Target, a methyltransferase domain protein from Mycobacterium: MDFDALYRGESPGPGIPPMTTPPWDTKAPKENVIAWQTGGWVHGEVLDIGCGFGDNAIYLAQHGHRVTAMDISPTALITAERRAADAGVDVRFAAADATTLDGYTDRFDTVIDSGMFHCLDDDGKRSYAAAVHRATRPGPPC

Starting binder, a 65-residue minibinder: SKEKFIDEFVKVLNEASKAIDSKKPFEKKLKLTDDDKNRSFTLFVRAGKDSDGLSPFFIMAHRKN

Predicted complex (target, then binder):
């Protein structure tokens, strides 16, 4: 599936019609993310992998978290940056490949994923896990 | 080790992926560690309730208990 085409309003692949908005675009943070925020799970430097239009990242930033939000689709990030600006929050958006996370080593204390892992093949899943291992900070903060 | 970290991470998230494909709820919390690299995280995977076709959902964070 070509997620960038989908975000452009084009067909993401053969037999799949164009869509005005992705089916996962609820324009609101996901219930799990709200529960994790409310439950005290989110701390330190936060990584949102596969952020799409950024609603989860924006929600976390509204609650004072430092968030880096990544998606491979530059088209999705255009909307995400606009939504963050409209919400008055500062989120660091980056177009990035989740299987490598190039440039990120020992950076993040908290990682969330809203479906990126499920989209990967077996080699991609292992690469994703290795990238997350490298990108997260050793040990808990004191 | 790093390899054990990766193996456990992939295993639990694949379990969640299968639950999504079967339209079943899935929830699991576990410690995910690599003592050689001083990494110790709690991984909480929750799928099926917020399904929008992009699951699984997870958070990985430092937690004491």
């Amino acid at each position: 599936m070509d997620f960038d085409a989908l975000y452009r309003g084009e067909s993401p692949g053969p037999g799949i019609p164009p869509m005005t908005t992705p089916p996962w675009d609820t324009k609101a943070p996901k219930e799990n993310v709200i529960a994790w925020q409310t439950g005290g799970w989110v701390h330190g430097e936060v990584l949102d992998i596969g952020c799409g239009f950024g609603d989860n990242a924006i929600y976390l930033a509204q609650h004072g978290h430092r968030v880096t939000a990544m998606d491979i689709s530059p088209t999705a990030l255009i909307t995400a940056e606009r939504r963050a600006a409209d919400a008055g929050v500062d989120v660091r958006f980056a177009a990035a490949d989740a299987t490598t996370l190039d440039g990120y080593t020992d950076r993040f204390d908290t990682v969330i994923d809203s479906g990126m892992f499920h989209c990967l093949d077996d080699d991609g899943k292992r690469s994703y896990a290795a990238a997350v291992h490298r990108a997260t900070r050793p040990g808990p903060p004191c | 080790s790093k390899e054990k970290f990766i193996d456990e991470f992939v295993k639990v998230l694949n379990e969640a992926s299968k639950a999504i494909d079967s339209k079943k709820p899935f929830e699991k919390k576990l410690k995910l560690t690599d003592d050689d690299k001083n990494r110790s995280f709690t991984l909480f995977v929750r799928a099926g309730k917020d399904s929008d076709g992009l699951s699984p959902f997870f958070i990985m964070a430092h937690r004491k208990n």

The binder's helix lies against target residues Phe117, His118 and Lys125 through His133. Its third strand pairs with the target strand at Val111 and Asp113, and its sheet covers the target's Trp36 and Trp41. All structures and outcomes here are computed, not measured. Each variant is built on the best design so far, called the reference.

## Position 57

Does F57D bind more poorly than the starting design? No, predicted binding is comparable, and the reference stays.

The binder's third-strand Phe57 rests on target Trp36 and Ser114. Aspartate keeps both, adding a salt bridge to Lys30 and hydrogen bonds to Asn32 and Ser114. An aromatic ring appears unnecessary here.

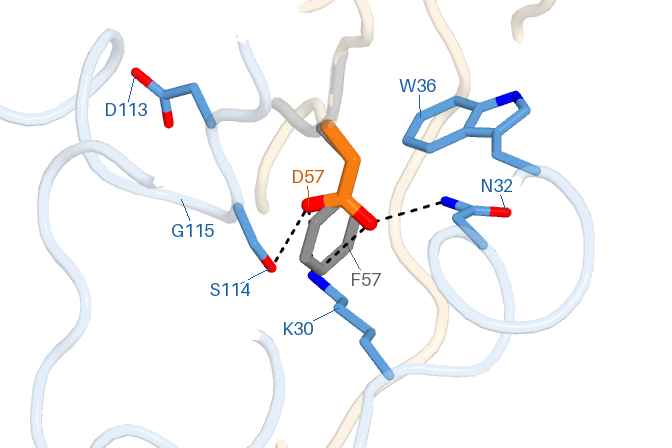
F57D near target Lys30, Asn32, Trp36 and Ser114, with the old side chain gray, the new one orange and target residues blue. In every panel, a dashed line is a polar contact in that particular model; the text counts only contacts that most of the models share.

## Position 38

Does N38K loosen the binder's hold? Yes, the predicted hold is weaker.

Asn38, in the binder's second strand, makes a backbone hydrogen bond with target Gly139. Lysine loses it and only grazes Pro138, so the shorter asparagine may help seat the backbone.

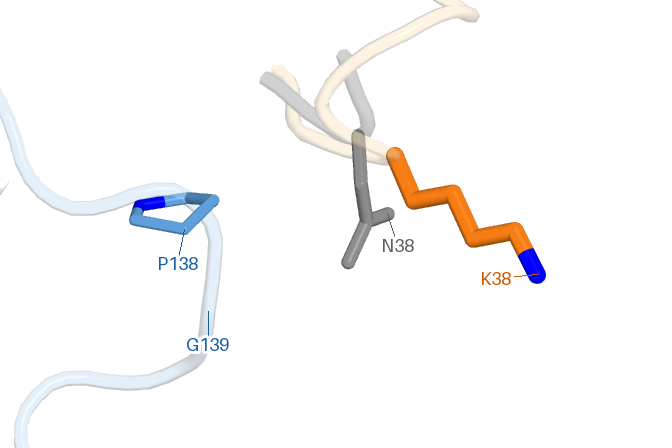
N38K beside target Pro138 and Gly139.

## Position 56

Would P56D hold the target more firmly? No, less firmly, according to the prediction.

The binder's loop residue Pro56 touches target His118 and forms a backbone bond with Gly115. Aspartate bonds to Asn32 and Ser114 instead, the binder shifts, and its helix loses several contacts. Proline's rigidity may keep this loop in register.

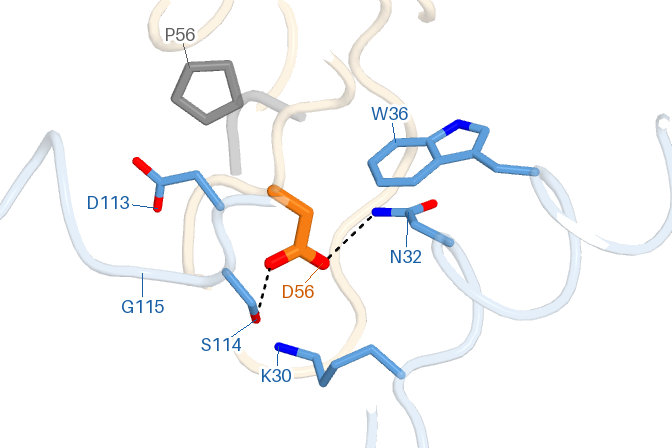
P56D near target Asn32, Ser114 and Gly115, with the old binder laid onto the new pose.

## Positions 20, 21 and 62

What would you expect from I20F+D21E+H62R? Predicted binding is stronger, and this becomes the reference.

On the binder's helix, Phe20 reaches target His118, whereas isoleucine had no steady partner. Glu21 makes no lasting contact. Near the binder's tail, Arg62 gives up histidine's packing on the target's Gly139 to Pro141 loop but gains a salt bridge and backbone bond with Asp109, despite the nearby positive Arg137. The ring and the charge pair are both plausible contributors.

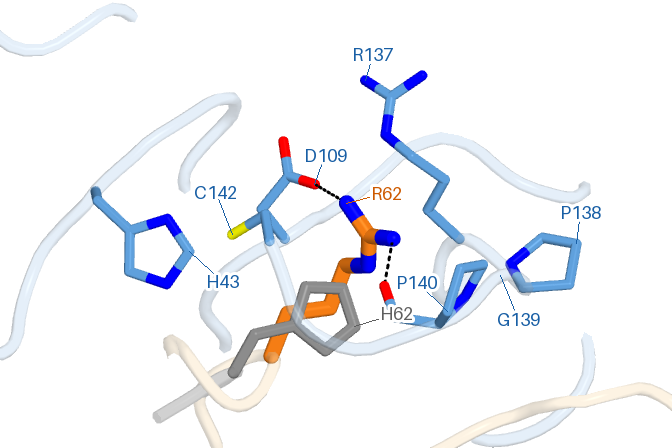
H62R among target His43, Asp109, Arg137 and Pro140.

## Positions 29, 52 and 56

Is K29F+D52Y+P56L a poorer binder than the reference? Yes, it is predicted to be far poorer.

The pose shifts. In the binder's first strand, Phe29 hardly reaches target Trp41, which lysine lay against. Tyr52 leaves target Lys30 and Glu31 for Trp24, and Leu56 loses proline's contacts with Gly115, Phe117 and His118. Loop disruption is again a suspect.

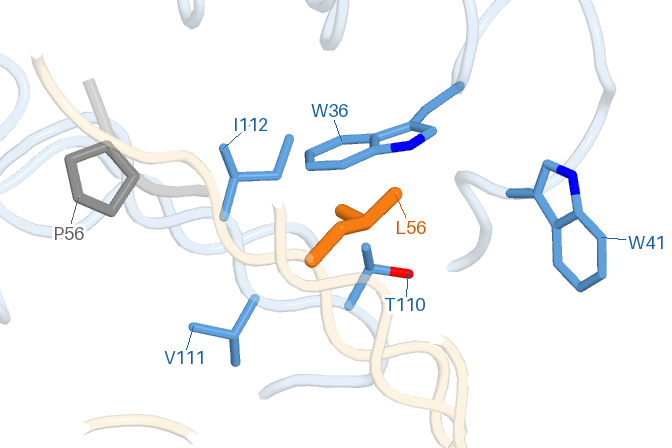
P56L near target Trp36, Val111 and Ile112, with the old binder laid onto the new pose.

## Positions 5, 44 and 60

Does F5K+F44Y+M60L reduce the grip? Yes, the modelled grip weakens.

Lys5 in the binder's helix loses phenylalanine's packing on target His133. In the sheet, Tyr44 keeps target Trp36 and adds Trp41, while Leu60 retains its backbone bond to Val111 but loses methionine's reach to Val132 and Thr136. Lost nonpolar contact may be the cost.

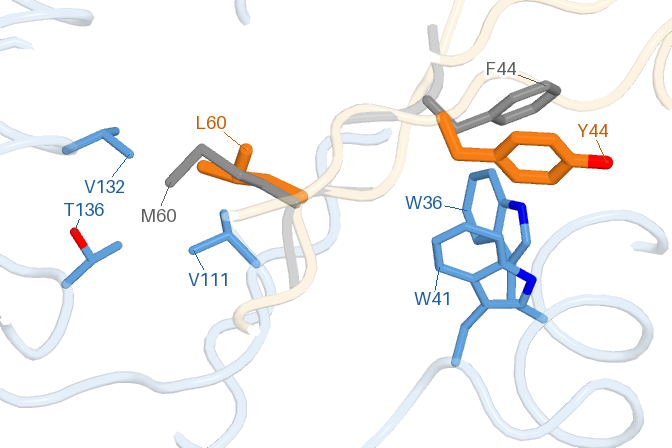
M60L and F44Y with target Trp36, Trp41, Val111, Val132 and Thr136.

## Positions 9, 17 and 39

Would F9L+S17E+R39S tighten the hold? No, the predicted hold is looser.

On the binder's helix, Leu9 keeps target Ala129 but loses Val132, and Glu17 turns serine's hydrogen bond with Lys125 into a salt bridge. In the second strand, Ser39 forfeits arginine's salt bridge to target Asp106 and its bonds to the His133 and Thr136 backbone. These losses probably outweigh the new charge pair.

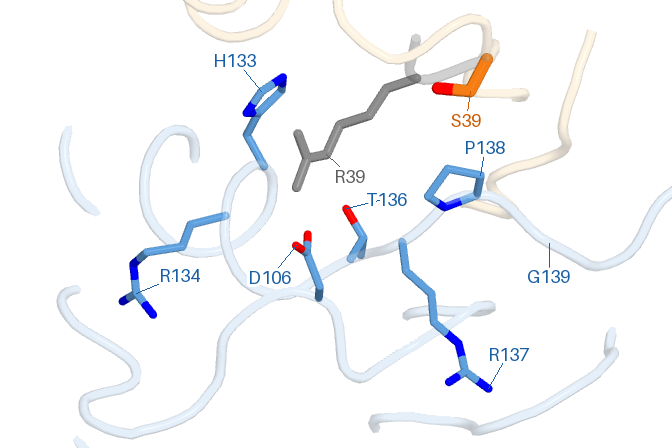
R39S near target Asp106, His133, Thr136 and Pro138.

## Position 57 again

What should happen with F57S? Expect stronger binding, and this variant becomes the reference.

The binder's Phe57 was touching target Asn32, Trp36, Ile112 and Ser114; serine touches only Trp36. The local contacts do not explain the gain, though the binder's Arg39 adds bonds to target Arg134 and Thr136. Perhaps a small neutral residue lets the sheet settle, while aspartate's charge offsets that benefit.

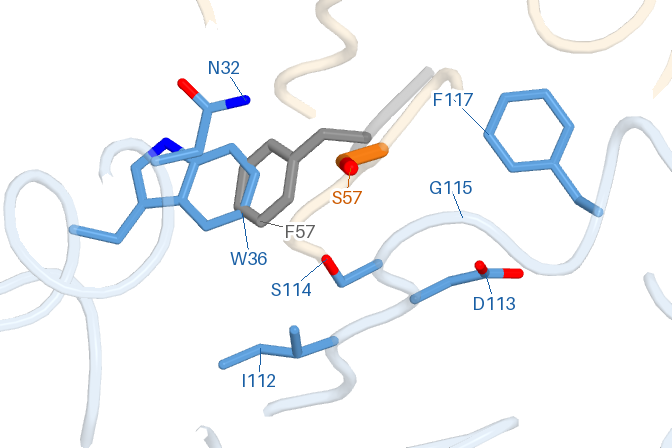
F57S beside target Asn32, Trp36, Ile112 and Ser114.

## Positions 16, 57 and 60

Does A16S+S57T+M60R bind less well than the reference? Yes, much less well in the prediction.

The binder's helical Ser16 touches target Phe117 as alanine did, and Thr57 trades Trp36 for a backbone bond with Asp113. Arg60 turns toward target His43, abandoning methionine's bond to Val111 and packing on Val132. A charge probably suits that nonpolar spot badly, although it is not tested alone.

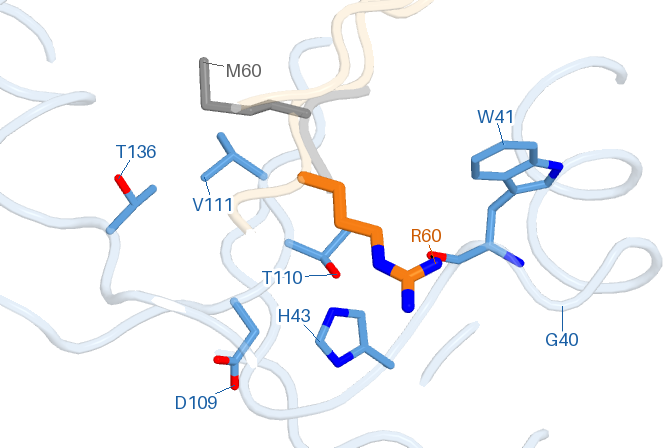
M60R near target His43, Val111 and Thr136.

## Positions 37, 50 and 60

Does K37R+D50E+M60L weaken the hold? No, the computed hold is about the same, so the reference stays.

The binder's loop residue Arg37, which as lysine leaned on target His133, takes over the Asp106 salt bridge from its neighbor Arg39. That looks like an exchange with little net gain. Position 50 makes almost no contact either way. Leu60 loses target Val132 but keeps the backbone pairing, so leucine can be tolerated here.

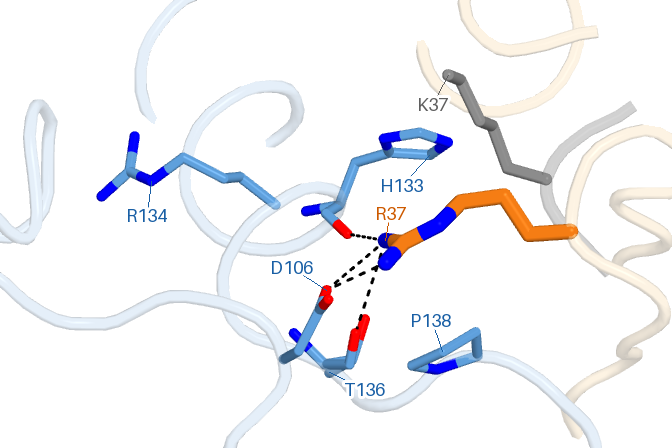
K37R near target Asp106, His133, Thr136 and Pro138.

## Position 44

Would F44E give a firmer hold? No, it is predicted to be about as firm, and the swap is not kept.

The binder's Phe44 lies on target Trp36 and Trp41. Glutamate still touches Trp41 and hydrogen-bonds to Trp36, which may compensate for the missing ring.

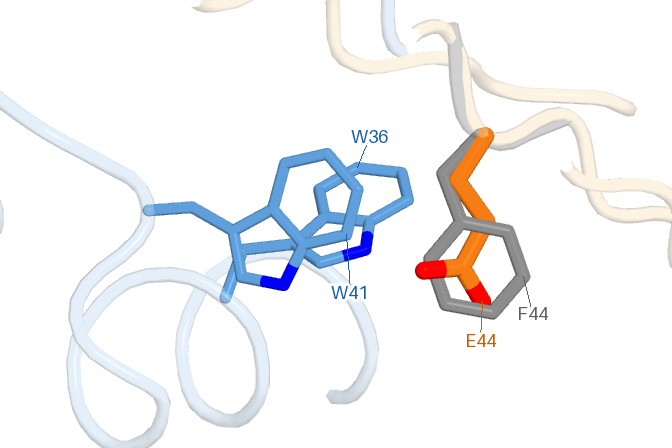
F44E beside target Trp36 and Trp41.

## Positions 29, 41 and 44

What would K29L+F41V+F44L do? Expect roughly unchanged binding, leaving the reference in place.

The binder's Leu29 and Leu44 both preserve contact with target Trp41, though Leu44 loses Trp36. Its second-strand Val41 only brushes target Thr136, where phenylalanine packed. These sheet positions seem to accept smaller nonpolar residues.

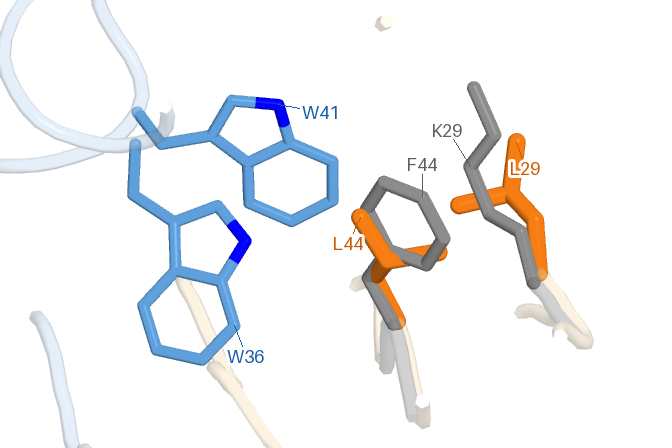
F44L and K29L with target Trp36 and Trp41.

## Positions 13, 62 and 63

Is L13H+R62D+R63M the weaker binder beside the reference? Yes, predicted binding falls sharply.

The binder's helical Leu13 nestles among target Phe117, Lys125 and Tyr128; histidine keeps only Phe117. Asp62 loses the salt bridge to target Asp109 and may repel it. Met63 touches target Trp41 just as arginine did, making the other two swaps likelier causes.

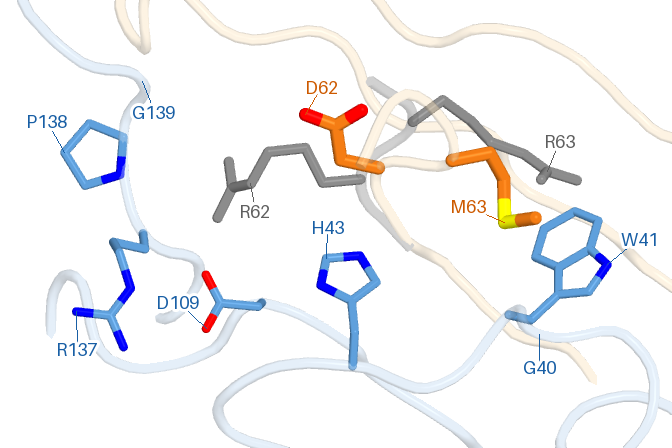
R62D and R63M near target Trp41, His43, Asp109 and Arg137.

## Positions 38, 44 and 62

Does N38Y+F44P+R62F slacken the grip? Yes, greatly, in the modelled complex.

The binder shifts. Its Tyr38 keeps the backbone pairing with target Gly139 but loses asparagine's other bonds to that loop. Pro44 loses target Trp36 and, lacking a backbone NH, may distort the strand. Phe62 gains packing on target Val111, Val132 and Thr136 but cannot form the Asp109 salt bridge.

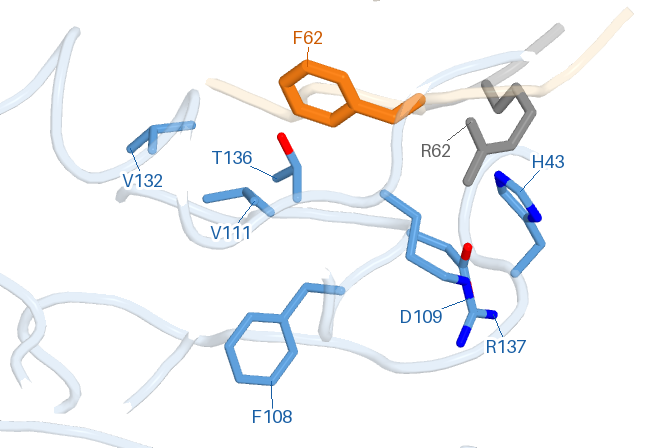
R62F among target Asp109, Val111, Val132 and Thr136.

## Position 55

Would S55T hold on more tightly? No, predicted binding hardly changes, and the reference stands.

Ser55, in a binder loop, skims target Gly115 and His118. Threonine's extra methyl brings contact with Gly115, apparently too little to matter.

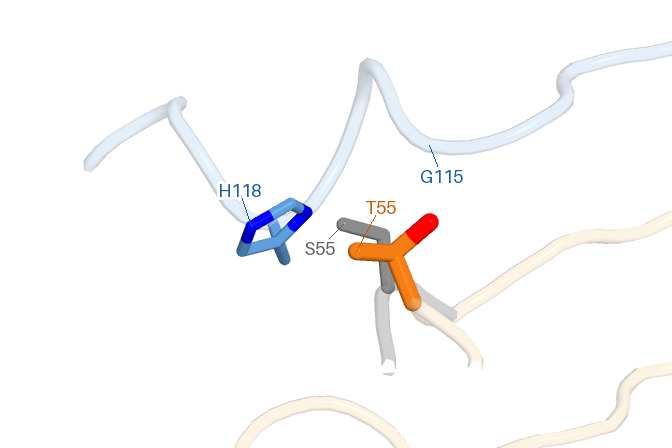
S55T beside target Gly115 and His118.

## Positions 16, 41 and 59

What would you expect of A16M+F41W+I59F? Expect far weaker binding.

The binder's Met16 loses alanine's contact with target Phe117, while its Trp41 hydrogen-bonds to target Thr136, where phenylalanine rested. Third-strand Phe59 keeps isoleucine's partners, target Trp36, Trp41, Thr110 and Ile112, and adds Val42. The binder's Phe9 and Leu13 both lose contacts, suggesting that the added bulk unseats the helix.

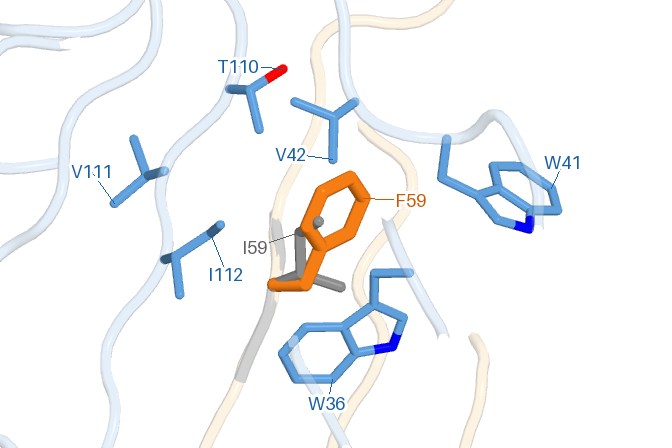
I59F among target Trp36, Trp41, Val42, Thr110 and Ile112.

## Positions 9, 51 and 56

Does F9S+S51R+P56R bind more poorly than the reference? Yes, predicted binding is weaker.

The binder's Ser9 scarcely reaches target Ala129 and loses phenylalanine's contact with Val132. In the loop, Arg51 settles against target Glu31, which serine only grazed. Arg56 keeps the Gly115 bond and bonds to His118, but loses Phe117. Thinner nonpolar packing is a likely cause.

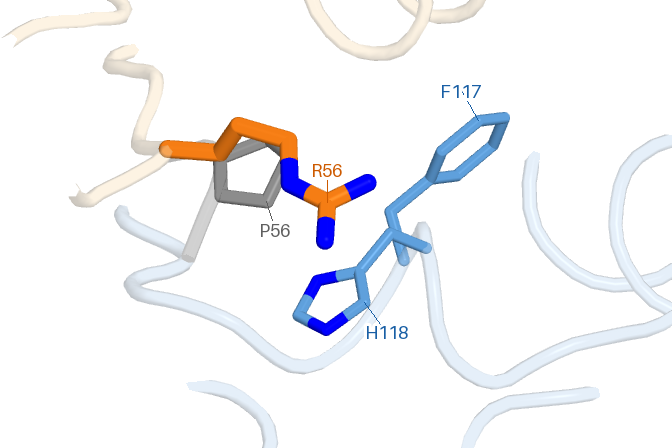
P56R beside target Phe117 and His118.

## What this target wants

The best design carries I20F+D21E+H62R+F57S. It has a confidently modelled interface and is predicted to bind far better than the start.

Its sequence: SKEKFIDEFVKVLNEASKAFESKKPFEKKLKLTDDDKNRSFTLFVRAGKDSDGLSPSFIMARRKN

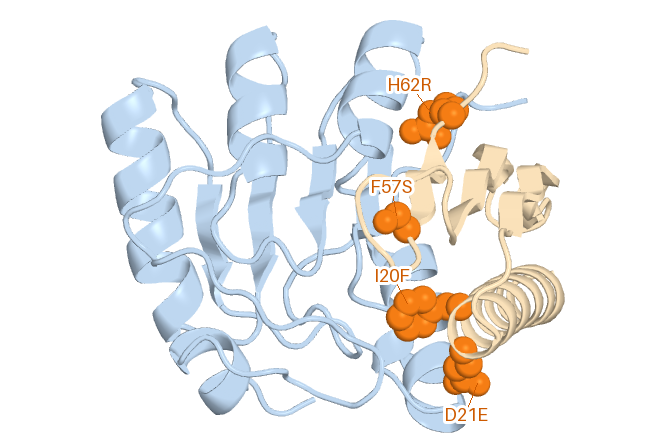
The final complex, with the target pale blue, the binder pale orange and side chains that differ from the start as orange spheres.

The predictions favor a nonpolar helix face, with binder Phe5, Phe9, Leu13, a small Ala16 and Phe20 covering the target from His133 to Phe117 and His118. They also favor a paired third strand, with binder Phe58 and Met60 bonded to target Asp113 and Val111, and Ile59 against the two tryptophans. Around that core, they favor binder arginines reaching target Asp106 and Asp109, here from positions 39 and 62.

Single swaps give the clearest support, favoring binder Asn38, Pro56 and a small neutral Ser57. Binder positions 44 and 55 allow some latitude. Combined swaps give less certain warnings: avoid polar replacements on the binder's nonpolar helix face, charge at 60, proline at 44, loss of arginine at 62, and added bulk at 16, 41 and 59 together. New contacts alone do not guarantee better predicted binding, especially when the rest of the binder moves.